The binder covers a mostly helical patch on its target, the HigA-family addiction module antidote protein from Desulfarculaceae. Leucines and a proline give this surface a nonpolar stretch, bordered by glutamines, acidic side chains and neighbouring loops. The binder is an antibody Fv with two chains, VH and VL.

Target sequence: MYQKETPHPMHPGHVLLDQYLLPQQETISRLARRMKVPQGMLQRVVNGESPLCRALAHKLAQHYDQPVDYWLRLQVRYDQ

Starting design: VH: EVQLQQSGAELVRPGALVKLSCKASGFTFTSHLMHWVKQRPEQGLELIGWINPRNGKTIYDPKFQDKASITADTSSNTAYLQLSSLTSEDTAVYYCARLRRGGLDYWGQGTTLTVSS VL: DIKMTQSPSSMSASLGESVTITCKASRDIVLPISWYQQKPWKSPKTLIYYNKYLADGVPSRFSGSGSGQDYSLTISSLESDDTATYYCLQVGYGPSTFGSGTKLELK

Folding the sequences together gives this model.
Amino acid sequence: MYQKETPHPMHPGHVLLDQYLLPQQETISRLARRMKVPQGMLQRVVNGESPLCRALAHKLAQHYDQPVDYWLRLQVRYDQ
Amino acid sequence: EVQLQQSGAELVRPGALVKLSCKASGFTFTSHLMHWVKQRPEQGLELIGWINPRNGKTIYDPKFQDKASITADTSSNTAYLQLSSLTSEDTAVYYCARLRRGGLDYWGQGTTLTVSS
Amino acid sequence: DIKMTQSPSSMSASLGESVTITCKASRDIVLPISWYQQKPWKSPKTLIYYNKYLADGVPSRFSGSGSGQDYSLTISSLESDDTATYYCLQVGYGPSTFGSGTKLELK
Repeated sequence: MYQKETPHPMHPGHVLLDQYLLPQQETISRLARRMKVPQGMLQRVVNGESPLCRALAHKLAQHYDQPVDYWLRLQVRYDQ
Repeated sequence: EVQLQQSGAELVRPGALVKLSCKASGFTFTSHLMHWVKQRPEQGLELIGWINPRNGKTIYDPKFQDKASITADTSSNTAYLQLSSLTSEDTAVYYCARLRRGGLDYWGQGTTLTVSS
Repeated sequence: DIKMTQSPSSMSASLGESVTITCKASRDIVLPISWYQQKPWKSPKTLIYYNKYLADGVPSRFSGSGSGQDYSLTISSLESDDTATYYCLQVGYGPSTFGSGTKLELK
């Protein structure tokens, strides 16, 4: 059984993969170490299996020099 | 709708240089890595490399490091694959494909290149 | 660099059967893989992204699984339209790398 929906916003983890990790050739392991977050948690977010929580959003925004709510807004759009 | 329209078939002589094009429409060109893929007759898919159109950064498979040059023109939303010093081993279909969600979700129709002696 | 070893290289199966195609990475893949279907003289089409999620318009008889180094694509209730070559792709380190392909033919 499958379900087709109209196009919707990407999971924030897929945005992280497509626009940051792959273009910069940065591994999840290295990013997790630099941000001091559990690698397994970051992996599940990148896979789209877990939501991007507030704590991770703040660390990502700091790491990439972004507005503090950048990643949170992506998660809100995805959840709608 | 997303479209990747590739340039037409090419028949070239050994030693020549060719530049293939892939025009994108229906999405934000600078938001997606653009890949080039080679497929020789009776063979599988080989990645040549990719470009980040936002800043021009490229990555190549080592087999293609001295063969291929990938560029992008953001004013025309077009990616290019230049192949040099052509030999019969370069006879293949060449695809462009965009990366989204960690995979190549949209492919061009392919460009057939024939290198004849 | 990561090598993707895909097996079998070819197979034949009957309508209505289930088949499984495997890809093994030369080391643990940090990012999930994707699967593609290619019919003769056509561009490849995305079937599965992120190891197990169906691409738009792909019927649920296709499924993907695996983690680490071992990944598989299962096609249940085979239809004649499934005659094609199937590829896996890893994305992550350096250039992406394809598996060698599996040609599936219906008897």

All structures and binding outcomes here are computational predictions, and none has been measured. Numbering runs sequentially along each chain and follows no antibody scheme. Binder residues are marked VH or VL, and unmarked residues belong to the target. Each mutant is made from, and compared with, the best design so far, called the template.

What does VH W50M do to a CDR-H2 position where tryptophan rests against the target's Pro23 and Gln25? Computed binding goes down, and the starting design remains the template. Methionine only grazes Leu22 and Gln25. Its thin, flexible side chain probably cannot replace the broad face that an indole ring offers to a proline.

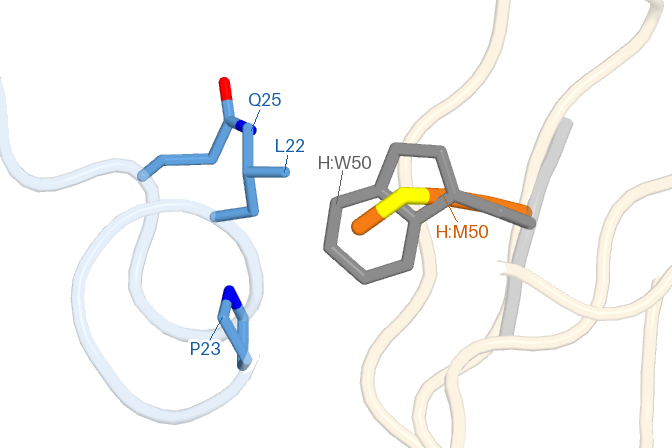
VH W50M is shown with the old side chain in gray, the new one in orange, and target Leu22, Pro23 and Gln25 in blue. Throughout, dashed lines are the polar contacts of just the one model drawn; a bond that most other predictions lack is treated as absent in the text.

How does VL L31H fare in CDR-L1, where the leucine lies against Leu17 and Ile28? Computed binding holds about level, so the substitution is not kept. Histidine retains both contacts, reaches Leu21 and Leu22, and hydrogen-bonds to the backbone of Glu26. The cost of burying a more polar side chain may cancel these additions.

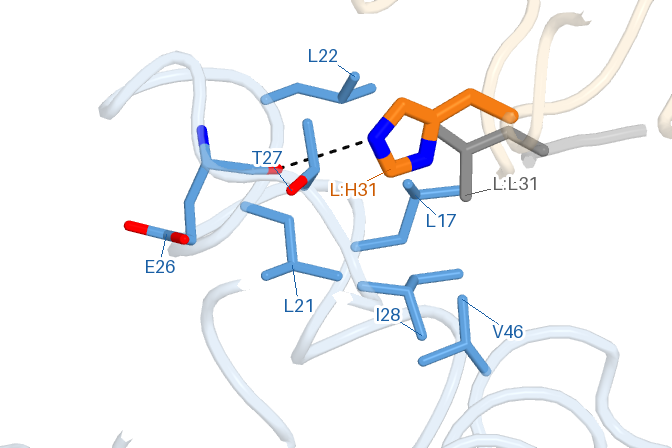
VL L31H is shown among target residues including Leu17, Leu21, Leu22, Glu26 and Ile28.

Does VL A55R, at a CDR-L2 alanine with no lasting target contact, make a difference? Computed binding is essentially unchanged, and so is the template. Arginine finds no stable partner either, apparently because the position is too remote for its length and charge to matter.

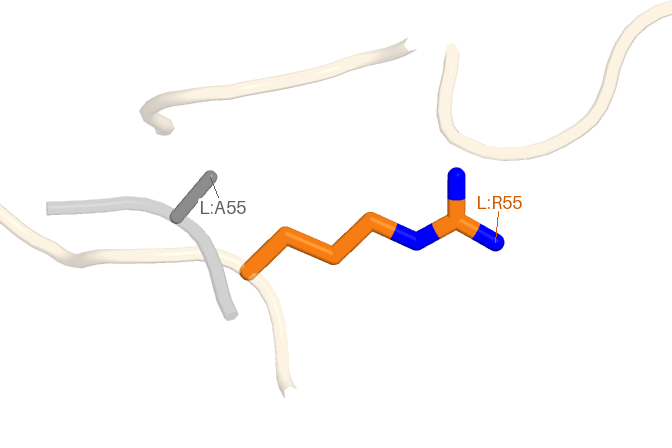
VL A55R is shown with no target residue near enough to draw.

What follows from VH G102R + VL K52Y, given that the CDR-H3 glycine hydrogen-bonds through its backbone to Asp18 and the CDR-L2 lysine forms a salt bridge with Glu49? Computed binding goes down sharply, and the pair is dropped. The mutant cannot be placed reliably on the target, so its contacts are unknown. Arginine may crowd a close backbone approach, and tyrosine lacks the charge for a salt bridge, but the two effects cannot be separated.

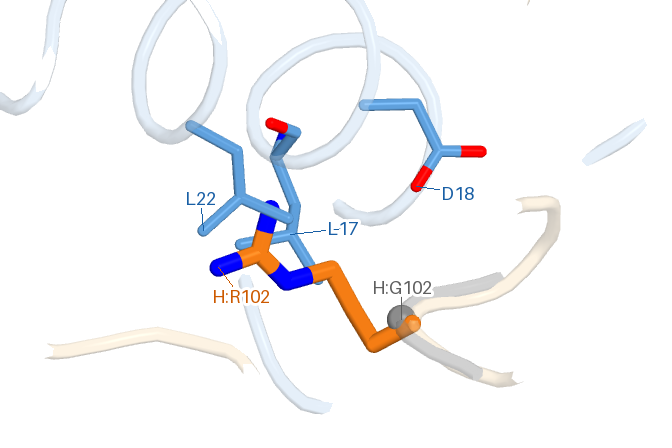
VH G102R is laid onto the template's pose beside target Leu17, Asp18 and Leu22.

VH Arg100 in CDR-H3 leans on Met10, and the backbone of VL Gly94 in CDR-L3 hydrogen-bonds to Gln25, so what does VH R100S + VL G94L bring? Computed binding goes down, and the template stands. Serine only brushes Asp18, while leucine touches Gln25 without the hydrogen bond. The binder also shifts, bringing VL Tyr53 against His14. Either lost interaction could be responsible on this evidence.

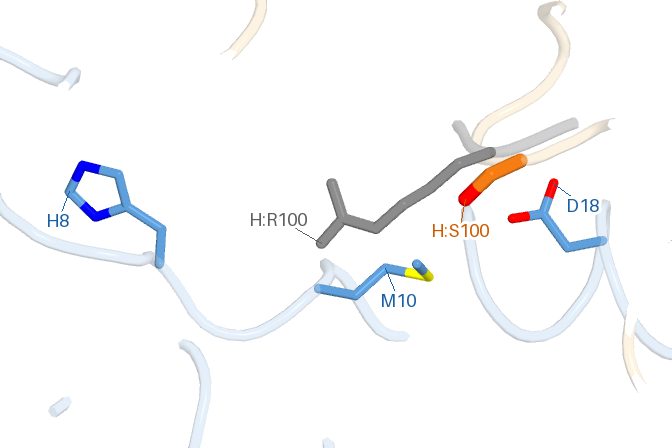
VH R100S, one substitution of the pair, is shown near target His8, Met10 and Asp18.

What about VH R100S alone, replacing that same arginine beside Met10? Computed binding stays about where it was, and the mutant is not adopted. Serine again makes only a glancing contact with Asp18. The arginine's packing therefore seems dispensable, which points to VL G94L as the likely source of the previous loss.

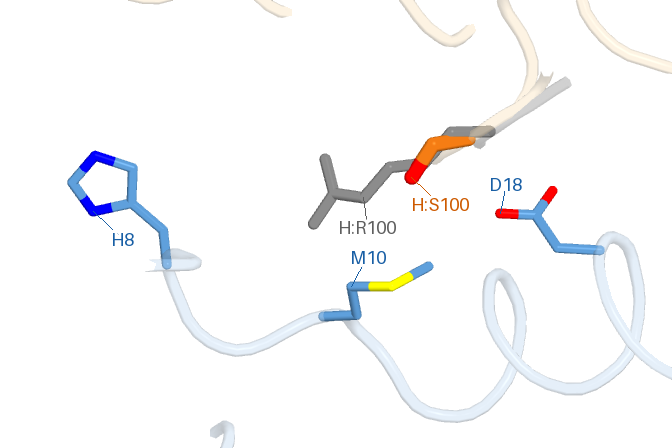
The single substitution VH R100S is shown with target His8, Met10 and Asp18.

How does the interface respond to VH N52F, at a CDR-H2 asparagine that scarcely reaches Pro23? Computed binding goes up by a large margin, and this mutant becomes the template. Phenylalanine settles against both Gln19 and Pro23. Elsewhere, VH Arg54 gains a hydrogen bond to Gln19, VH Lys57 meets Pro23, and VH Arg100 hydrogen-bonds to the backbone of His8. The ring probably covers surface that the small amide leaves open, and may help seat the neighbouring residues.

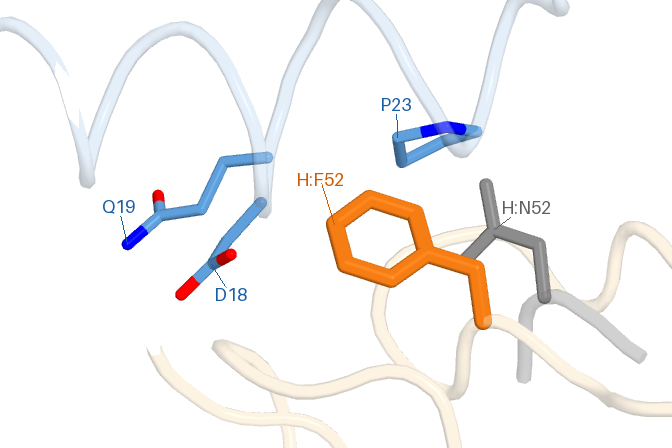
VH N52F is shown beside target Asp18, Gln19 and Pro23.

What comes of VH S31N + VL Y53K, where the CDR-H1 serine just skims Gln19 and the CDR-L2 tyrosine just skims Glu49? There is little change in computed binding, and the pair is not carried forward. Asparagine makes fuller contact with Gln19, lysine hardly reaches Asn47, and VH Arg100 loses its bond to His8. Small gains and losses may be balancing out.

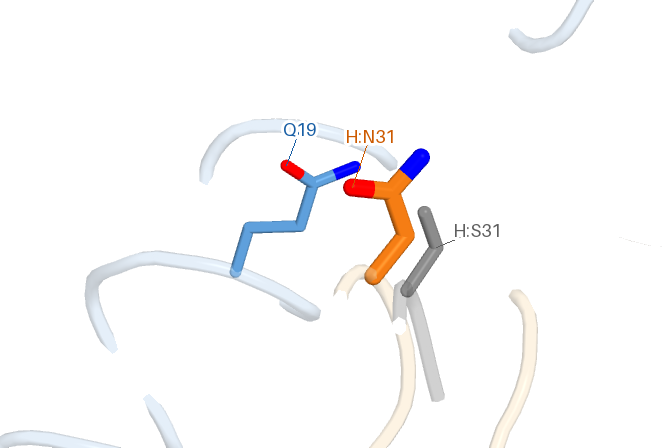
VH S31N is shown next to target Gln19.

And what of VH S31N + VL P32L, which changes that serine near Gln19 along with a CDR-L1 proline resting on Leu17? Computed binding goes up, and both substitutions join VH N52F in the template. Asparagine lies against Gln19, leucine keeps the Leu17 contact, and the pose shifts. VL Tyr50 now hydrogen-bonds to Asn47 instead of the Val46 backbone, and VL Tyr53 bonds to the Asn47 backbone. The bonds from VH Arg100 to His8 and from the VL Val30 backbone to Gln43 disappear. Replacing a rigid proline may let the Fv settle differently, but VL P32L is not tested alone, so the gain belongs to the pair.

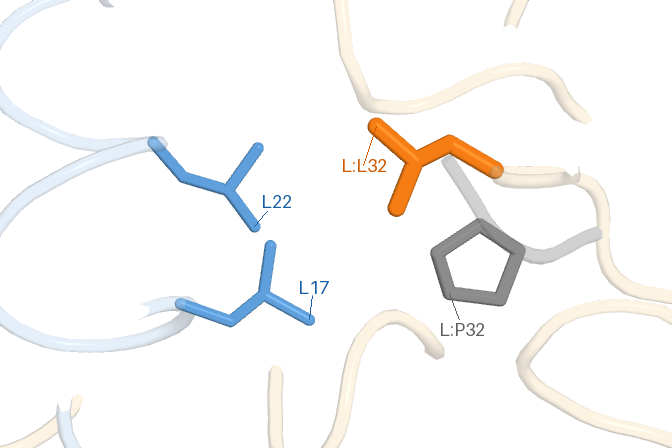
VL P32L is shown with target Leu17 and Leu22.

Where does VL V30E + Y53K lead, now that the CDR-L1 valine only grazes Gln43 and the CDR-L2 tyrosine bonds to the Asn47 backbone? Computed binding hardly moves, and the template is retained. Glutamate lies against Ile28 and hydrogen-bonds to the Ser29 side chain and the backbones of Ile28 and Ser29, while its own backbone bonds to Gln43. Lysine, however, gives up the tyrosine's bond, and the salt bridge from VL Lys52 to Glu49 is lost. One loop's gains plausibly offset the other's losses.

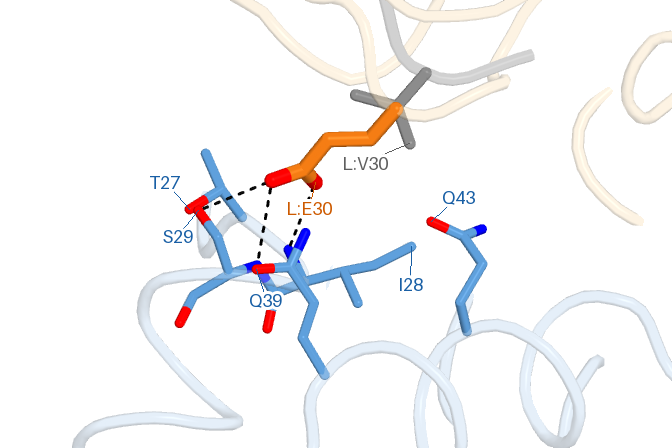
VL V30E is shown with target Thr27, Ile28, Ser29, Gln39 and Gln43.

What is the effect of VL N51A, at a CDR-L2 asparagine that makes no consistent contact with the target? Computed binding is much the same, and the asparagine stays. Alanine is equally uninvolved, suggesting that the amide is not needed to support the nearby contacts.

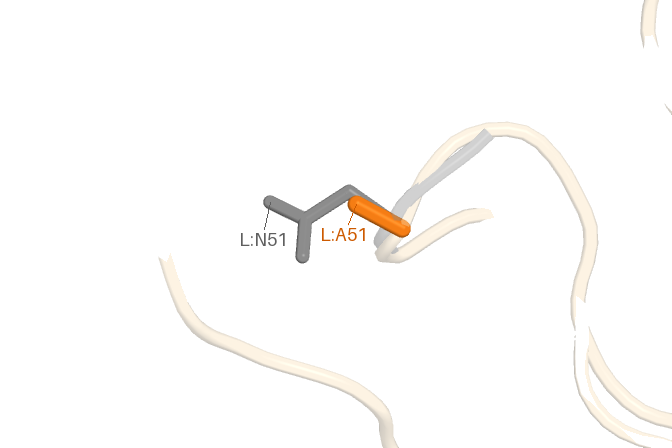
VL N51A is shown without target residues, as none lies close enough.

Does VL I33L, at a CDR-L1 isoleucine with no regular target partner, alter the picture? The mutant roughly ties with the template in computed binding and does not replace it. Leucine also stays clear of the target, and this exchange of similar nonpolar side chains is probably absorbed within VL.

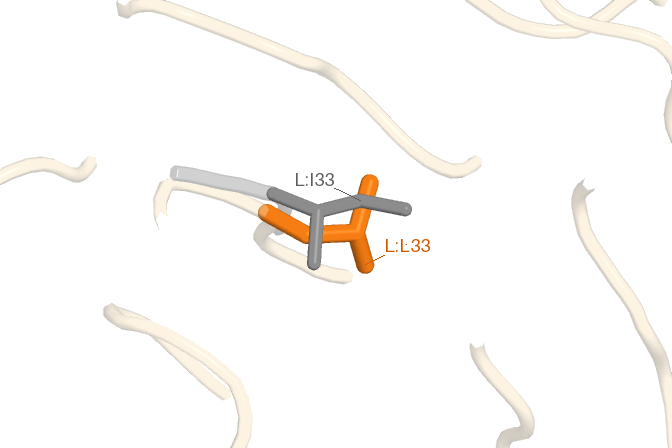
VL I33L is shown with no target residue in drawing range.

What happens with VH N31S + F52D, when the asparagine touches Gln19 and the phenylalanine spans Gln19 and Pro23? Computed binding goes down steeply, and neither substitution is kept. Serine barely reaches Gln19, and aspartate barely reaches Pro23. VH Arg54 moves its hydrogen bond from the side chain of Gln19 to its backbone, and VH Leu33 picks up Leu22. Trading the ring for a short, charged group is the likelier cause, given the effect of VH N52F alone, though the return to serine may contribute.

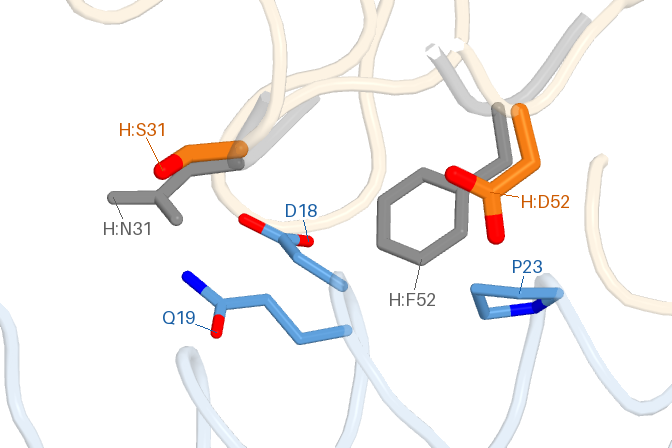
VH N31S + F52D is shown beside target Asp18, Gln19 and Pro23.

How does VH W50D turn out, with the CDR-H2 tryptophan still lying on Pro23? It sends computed binding down, so the tryptophan remains. Aspartate makes no lasting target contact, and new packing of VH Leu33 and VL Val91 against Leu22 does not make up the difference. Since methionine also falls short here, a large ring seems to matter beyond nonpolar character alone.

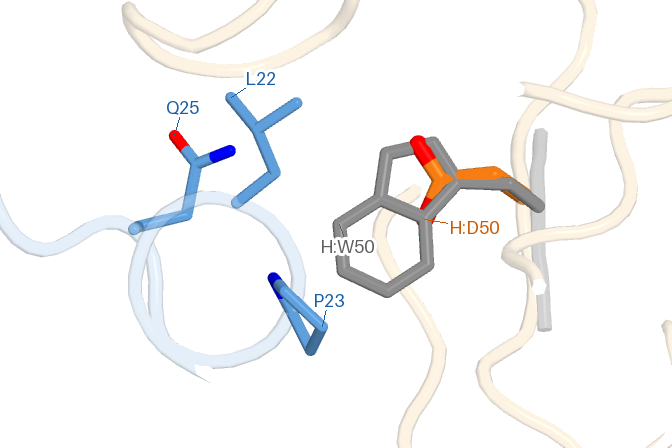
VH W50D is shown with target Leu22, Pro23 and Gln25.

What does VH R100S do in the current template, where the arginine again rests on Met10? Computed binding is about even, leaving the template as it is. Serine has only faint contact with Met10 and Asp18. The same outcome in two backgrounds suggests that the long, charged side chain adds little.

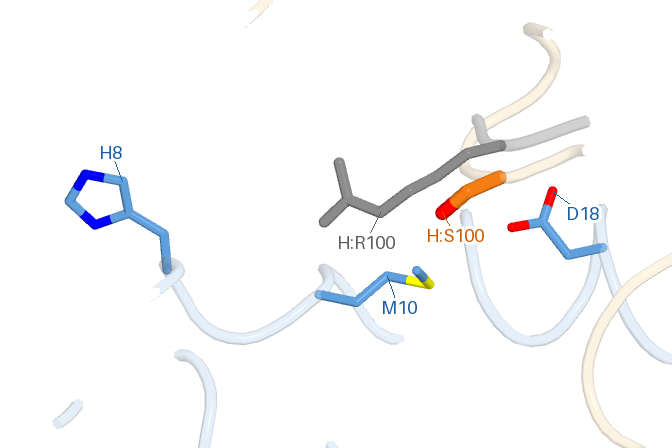
VH R100S is shown in this template near target His8, Met10 and Asp18.

How does VH N31H + F52M compare, replacing the asparagine on Gln19 and the phenylalanine on Gln19 and Pro23? Computed binding goes down a long way, and the mutant is set aside. Histidine both touches and hydrogen-bonds to Gln19, whereas methionine holds Pro23 but loses Gln19. A flexible chain is probably a poor stand-in for a flat ring across the two residues, although a cost from histidine cannot be excluded.

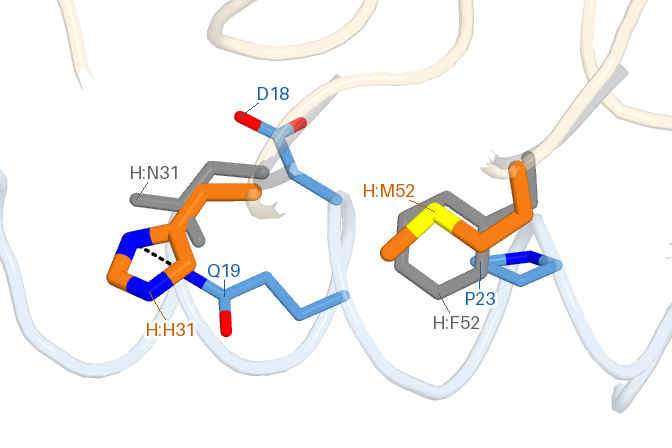
VH N31H + F52M is shown with target Asp18, Gln19 and Pro23.

What results from VL G94S, at the CDR-L3 glycine whose backbone bonds to Gln25? Computed binding goes down heavily, and glycine is retained. Serine touches Gln25 without the backbone bond, just as leucine does at this position, and VL Tyr50 loses contact with Val46. Glycine may permit a backbone shape or close approach that even a small side chain disturbs.

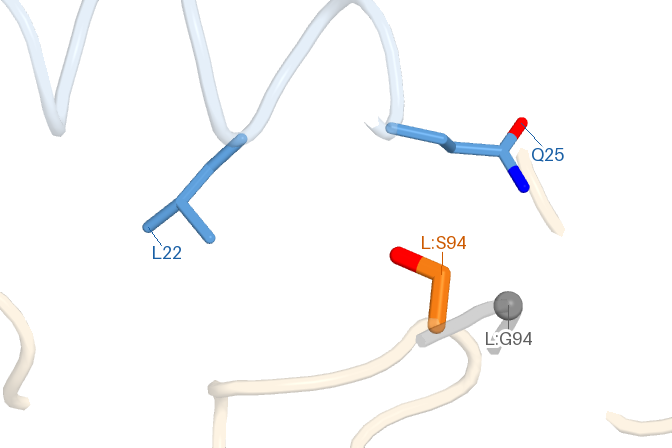
VL G94S is shown beside target Leu22 and Gln25.

Does VH N31D matter, at the CDR-H1 asparagine that lies against Gln19? Computed binding shows no clear change, and the template keeps its asparagine. Aspartate has nearly the same shape and also rests on Gln19, so this contact appears to tolerate a negative charge.

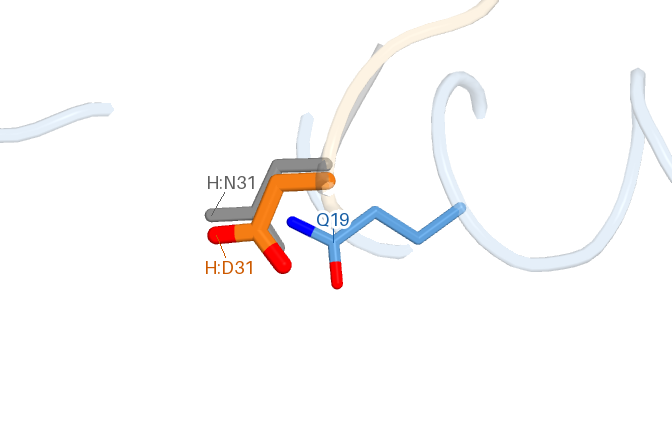
VH N31D is shown next to target Gln19.

The best design overall is VH S31N + VH N52F + VL P32L. Its computed binding is far above that of the starting design, and its interface is predicted with confidence.

Final design: VH: EVQLQQSGAELVRPGALVKLSCKASGFTFTNHLMHWVKQRPEQGLELIGWIFPRNGKTIYDPKFQDKASITADTSSNTAYLQLSSLTSEDTAVYYCARLRRGGLDYWGQGTTLTVSS VL: DIKMTQSPSSMSASLGESVTITCKASRDIVLLISWYQQKPWKSPKTLIYYNKYLADGVPSRFSGSGSGQDYSLTISSLESDDTATYYCLQVGYGPSTFGSGTKLELK

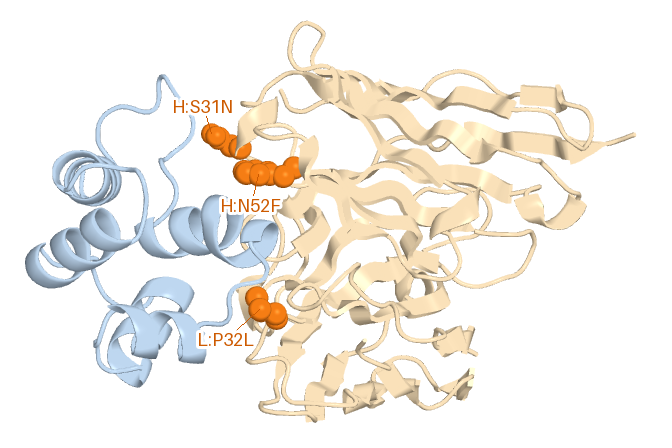
The whole final complex is shown with the target in pale blue, the binder in pale orange, and the side chains from VH S31N, VH N52F and VL P32L as orange spheres.

Against this target, the predictions favor aromatic rings around Gln19 and Pro23. VH Phe52 spans both residues and VH Trp50 adds a second ring against the proline, while VH Arg54 hydrogen-bonds to Gln19 and VH Lys57 to the Pro23 backbone. They also favor VL Gly94 for its backbone bond to Gln25. VH Gly102 makes a similar bond to Asp18 and VL Lys52 pairs with Glu49, and both are prudent to keep, though they are replaced only together.

The favored design also places nonpolar VL Leu32 on Leu17, together with a compact polar residue, asparagine or aspartate, at VH position 31. In the model, VH Leu99 covers Leu22, and VL Tyr50 and VL Tyr53 hydrogen-bond to Asn47. VH position 100 tolerates serine, and the substitutions away from the interface make little difference. The predictions argue against methionine or aspartate in place of either CDR-H2 ring, against adding a side chain at VL position 94, and against assuming that extra hydrogen bonds alone will raise computed binding.